# Mutating an antibody against a Neisseria shayeganii DUF1496 protein

The target is a DUF1496 domain-containing protein from Neisseria shayeganii.

Target sequence: MLKQYLPGLALSLLALSGPLHADSGASGREIEFLSPSRNIYCTSWQNRAAVSCLAVQHSQAASGRPASCDLDWTPTVELGSRGAAKRSGLCHGDLPYNPDAGVLAYGQTVQGRDWRCLVAENGVRCENASGRGFHLNRTSRQLF

Starting antibody Fv, with heavy and light chains each numbered sequentially: VH: QVQLQQSGAELVKPGASVKLSCKASGYTFTYLFMYWVKQRPGQGLEWIGEIEPYSDITNFNEKFKSKATLTVDKSSSTAYMQLSSLTSEDSAVYYCTRRSYFDYWGQGTLVTVSA VL: DIQMTQSPASLSVSVGETVTITCRASENIYDWLAWYQQKQGKSPQLLVYAADSLEDGVPSRFSGSGSGTQYSLKINSLQSEDFGSYYCQHYYSTPYTFGGGTKLEIK

All structures and binding outcomes here are computed predictions, not experimental measurements.

## Round 1: heavy E52V and S55I

Heavy E52 lies against target L118 and forms a salt bridge with target R125. Heavy S55, also in CDR-H2, grazes target A120 and N122. Replacing them with valine and isoleucine is predicted to destabilize the complex severely.

The variant has no reliable binding pose, so the starting design remains the current lead. Two branched, nonpolar side chains may fit poorly beside the target's polar groups, though their effects cannot be separated.

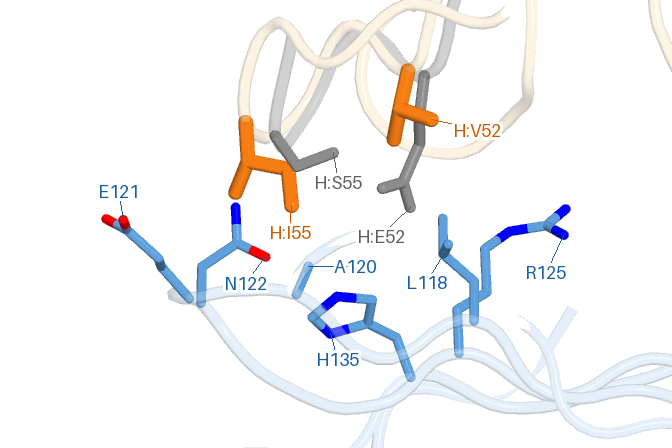
Heavy E52V and S55I overlaid on the earlier pose near target L118, N122 and R125, with old side chains gray, new ones orange and target residues blue. Each close-up shows one of several predicted models, with close polar atoms joined by dashes; the description keeps to bonds found in a majority of the models.

## Round 2: heavy I57K and light W32A

Heavy I57 rests on target G107, L118 and A120, while light W32 spreads across target D114, W115, R116, N128 and A129. With lysine and alanine in their places, computed binding goes down sharply.

No dependable pose emerges, and the pair is dropped. Lysine brings charge to a nonpolar patch and alanine removes a broad ring, so either could be responsible.

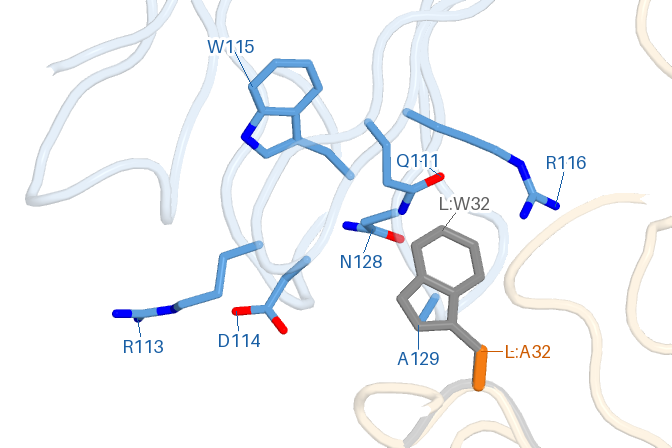
Light W32A overlaid on the earlier pose beside target D114, W115, R116, N128 and A129.

## Round 3: heavy Y54S and light S93Y

Heavy Y54 touches target N122 and H135, hydrogen-bonding to N122 through its backbone and also to target N137. Light S93 has no lasting contact. When the tyrosine becomes serine and the serine becomes tyrosine, the modelled interaction gets stronger, and this variant becomes the current lead.

Heavy S54 keeps the backbone bond and adds a side-chain hydrogen bond to target N122. Light Y93 reaches target H21, and light Y30 and W32 pick up contacts with target R113. These gains may outweigh the lost tyrosine contacts, but neither mutation can be credited alone. The salt bridge from heavy E52 to target R125 disappears, suggesting that it is dispensable.

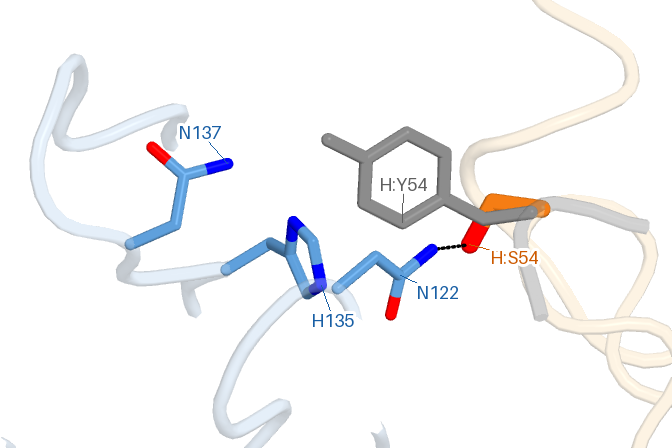
Heavy Y54S with target N122, H135 and N137.

## Round 4: heavy R99Y and light Y92N

Heavy R99, in CDR-H3, hydrogen-bonds to the backbone of target G131. Light Y92 leans on target Q111 and makes a backbone hydrogen bond to target R116. Predicted binding is greatly reduced by the change to tyrosine and asparagine.

The variant cannot be placed with confidence and is set aside. Tyrosine may not reproduce arginine's hydrogen bonding, and asparagine offers much less packing surface than a ring.

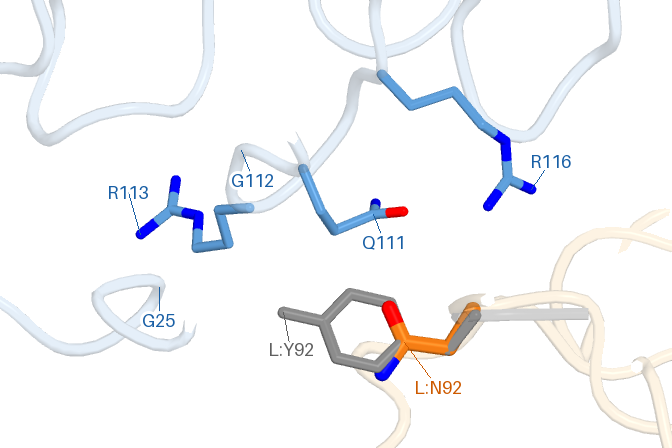
Light Y92N overlaid on the earlier pose near target Q111 and R116.

## Round 5: heavy Y101S and light W32K

Heavy Y101 covers target S130 and G131 and bonds to the S130 backbone. Light W32 retains its broad contact, now with a hydrogen bond to the backbone of target R113. Substituting serine and lysine makes the modelled interaction far weaker.

Without a trustworthy pose, the cause is uncertain. Lysine would be a poor substitute for a flat indole, especially near target R113 and R116, but the serine may also contribute. The current lead stays.

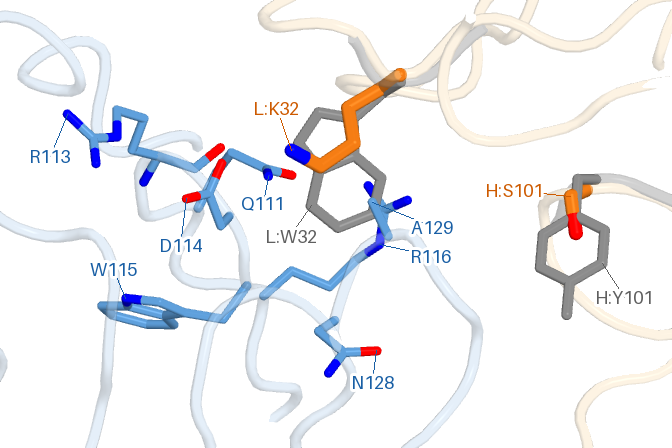
Light W32K and heavy Y101S overlaid on the earlier pose, with target R113, W115, R116 and A129.

## Round 6: heavy F33I

Heavy F33, in CDR-H1, presses against target L118 and R125. Isoleucine here is predicted to stabilize the complex and is carried forward.

Heavy I33 touches only target R125. A smaller hydrophobic side chain may sit more comfortably against the arginine's aliphatic stem, although the contacts alone do not explain the gain.

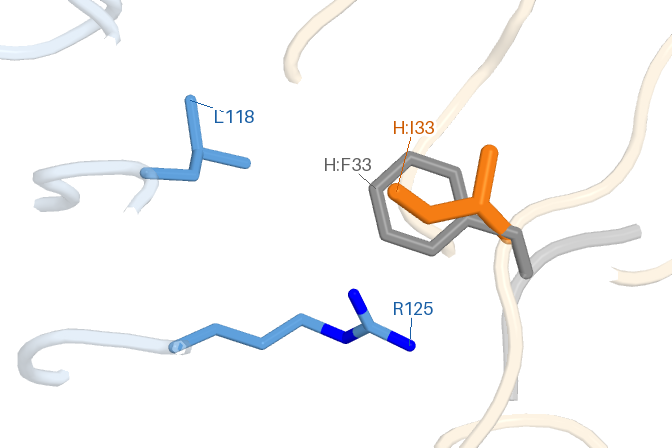
Heavy F33I with target L118 and R125.

## Round 7: light D31G

Light D31, in CDR-L1, only brushes target R82. On mutation to glycine, computed binding drops steeply.

No convincing pose remains, and the aspartate is kept. So slight a contact does not account for the loss. Glycine may loosen the loop that carries light W32, or remove a useful attraction to the arginine.

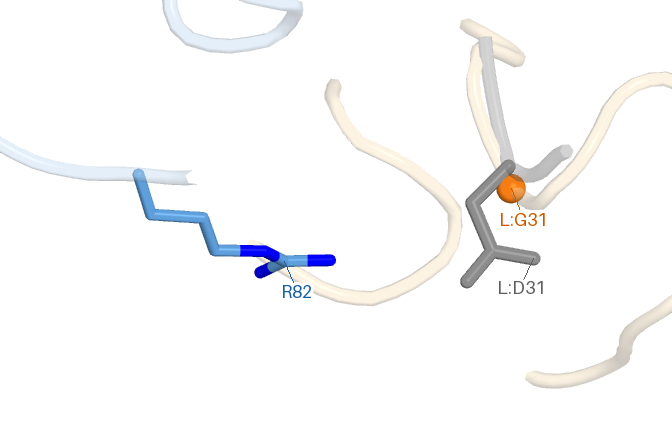
Light D31G overlaid on the earlier pose near target R82.

## Round 8: light A50D

Light A50, in CDR-L2, sits against target A129 and hydrogen-bonds through its backbone to target R82. Aspartate at this position is predicted to destabilize the complex greatly.

The variant has no well-defined pose, so alanine stays. Despite the nearby arginine, the space beside target A129 is probably too tight or too nonpolar for a carboxylate.

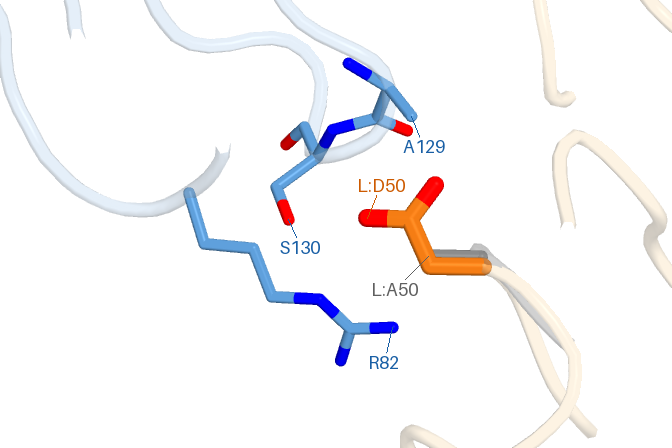
Light A50D overlaid on the earlier pose with target R82, A129 and S130.

## Round 9: heavy I57K

Heavy I57, still resting on target G107, L118 and A120, now becomes lysine with no accompanying mutation. The modelled interaction weakens drastically.

No reliable pose is found, and the current lead is retained. Burying a charge against this nonpolar patch is the likely cost. This mutation could by itself explain round 2, which therefore says little about light W32A.

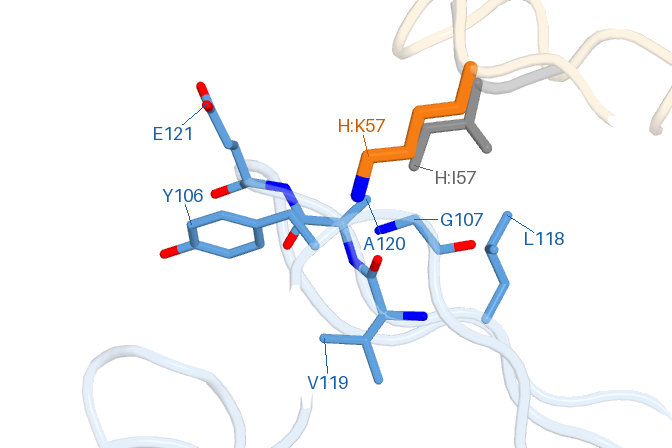
Heavy I57K overlaid on the earlier pose beside target G107, L118 and A120.

## Round 10: light Y49K

Light Y49 is a framework residue lying against target S130. With lysine there, predicted binding is reduced, and the mutation is not kept.

Light K49 still touches target S130. Heavy S100 gains a hydrogen bond to target R116, and light D31 a salt bridge to target R82. However, heavy Y31 loses its packing against target F144, as do heavy I33 and E52 against target R125. The tyrosine may help seat the whole antibody, so that replacing it costs distant contacts.

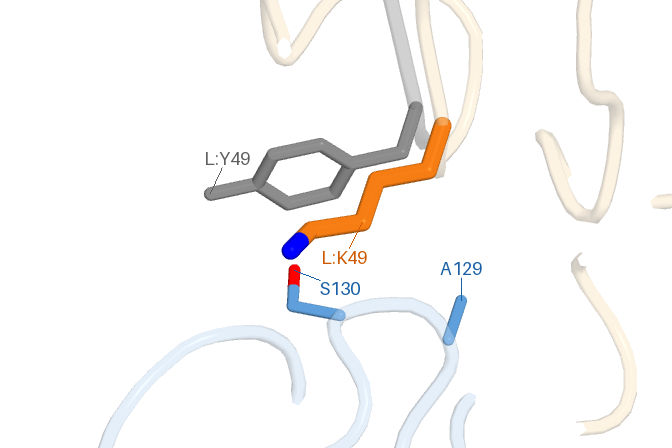
Light Y49K with target A129 and S130.

## Round 11: heavy I33F, heavy R99G and light Y93S

Heavy I33 contacts target R125, heavy R99 bonds to the target G131 backbone, and light Y93 now just skims target R116. Positions 33 and 93 return to their starting residues, while the arginine becomes glycine. Computed binding falls a long way, leaving the current lead in place.

The antibody shifts on the target. Heavy F33 still meets target R125, but heavy G99 and light S93 make no stable contact. Losing the arginine's anchor is a plausible cause, though reversing the earlier mutations may also matter.

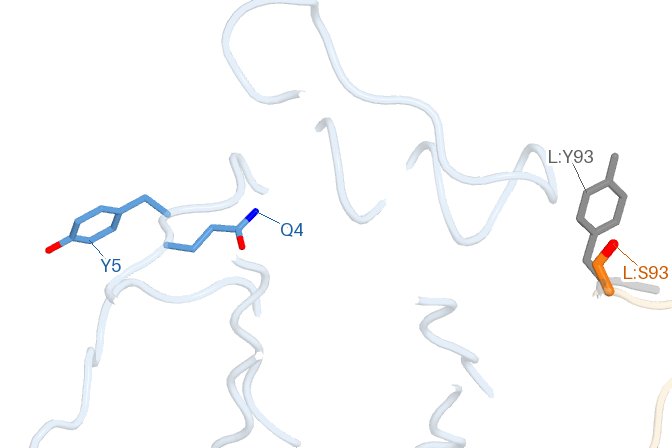
Light Y93S with target Q4 and Y5.

## Round 12: heavy Y31K, heavy Y101P and light Y93K

Heavy Y31 lies against target F144 and makes a backbone hydrogen bond to target R125. Heavy Y101 bonds to target S130 and covers S130 and G131, while light Y93 grazes target R116. With lysine, proline and lysine respectively, predicted binding is improved, and all three enter the current lead.

Heavy K31 preserves both of the tyrosine's contacts. Heavy P101 only lightly touches target A129 to G131, and light K93 brushes target Q111. Meanwhile, heavy R99 adds a bond to the target S130 backbone and settles against G131, and heavy S100 bonds to target R116. Proline may shape CDR-H3 so that these neighbors take over, but its contribution is not isolated.

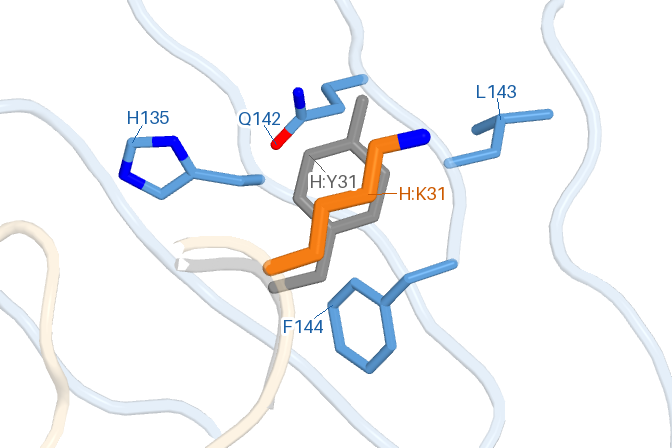
Heavy Y31K with target H135, Q142, L143 and F144.

## Round 13: heavy L32V and S100E

Heavy L32 contacts target F144, and heavy S100 hydrogen-bonds to target R116. Changing them to valine and glutamate makes the modelled interaction much weaker.

The variant lacks a credible pose and is discarded. Valine may fall short of the phenylalanine. Glutamate could in principle pair with the arginine, but may be too large or be repelled by nearby target E127.

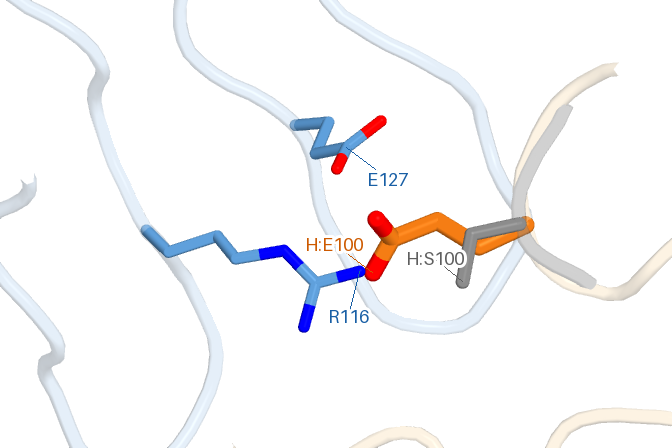
Heavy S100E overlaid on the earlier pose with target R116 and E127.

## Round 14: heavy I57T, R99Y and S100N

Heavy I57 covers target G107, L118 and A120, heavy R99 bonds to the backbone of target S130 and G131, and heavy S100 bonds to target R116. Introducing threonine, tyrosine and asparagine is predicted to destabilize the complex heavily.

The pose is unreliable, and the current lead stands. Threonine adds polarity to the nonpolar patch, while the other two mutations may disrupt the hydrogen bonds of CDR-H3. Their shares of the loss are unknown.

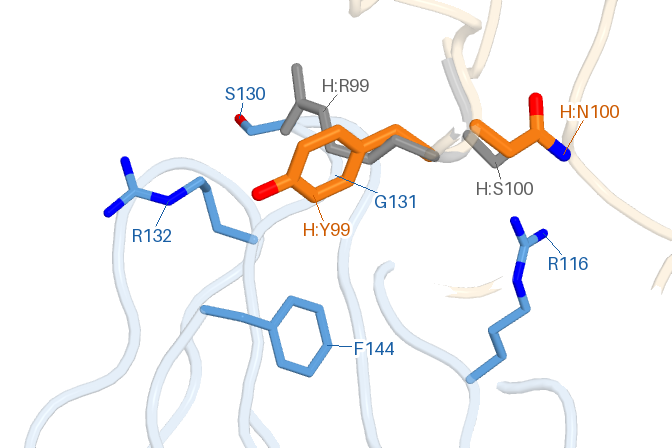
Heavy R99Y and S100N overlaid on the earlier pose near target R116, S130 and G131.

## The resulting design

The best design is the round 12 variant, which differs from the start by heavy Y31K, F33I, Y54S and Y101P and light S93K. Its computed binding is far stronger than the starting antibody's, and its interface is modelled with confidence.

Final sequence: VH: QVQLQQSGAELVKPGASVKLSCKASGYTFTKLIMYWVKQRPGQGLEWIGEIEPSSDITNFNEKFKSKATLTVDKSSSTAYMQLSSLTSEDSAVYYCTRRSPFDYWGQGTLVTVSA VL: DIQMTQSPASLSVSVGETVTITCRASENIYDWLAWYQQKQGKSPQLLVYAADSLEDGVPSRFSGSGSGTQYSLKINSLQSEDFGSYYCQHYYKTPYTFGGGTKLEIK

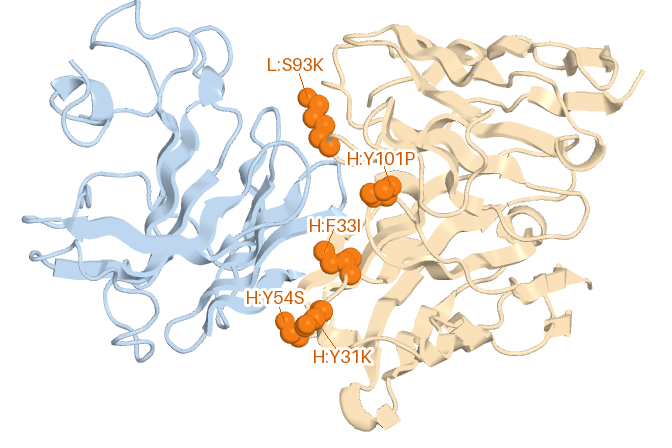
The final complex, with the target pale blue, the antibody pale orange and side chains that differ from the start as orange spheres.

## What the predictions favor

On the heavy chain, the predictions favor hydrophobic I57 over target G107, L118 and A120, and isoleucine over phenylalanine at position 33, against target R125. On the light chain, they favor small A50 against target A129, Y49 against target S130, and D31 near target R82. Each of these preferences rests on a single-mutation comparison.

Evidence from combined mutations and contacts is less direct. It supports heavy R99 for bonding to the target S130 and G131 backbone, small polar heavy S54 and S100 for target N122 and R116, and heavy L32 for target F144. It also supports aromatic light W32 and Y92 around target Q111 to R116. Light Y91 and Y96 bond to target R116, and light D52 and S53 to target R82, but these were never varied. Heavy 31, heavy 101 and light 93 appear more tolerant of change.

The clearest things to avoid are lysine at heavy 57 or light 49, aspartate at light 50, and glycine at light 31. An arginine on this target does not guarantee that a new acid nearby will help, and the predictions generally favor preserving close packing and the existing hydrogen bonds.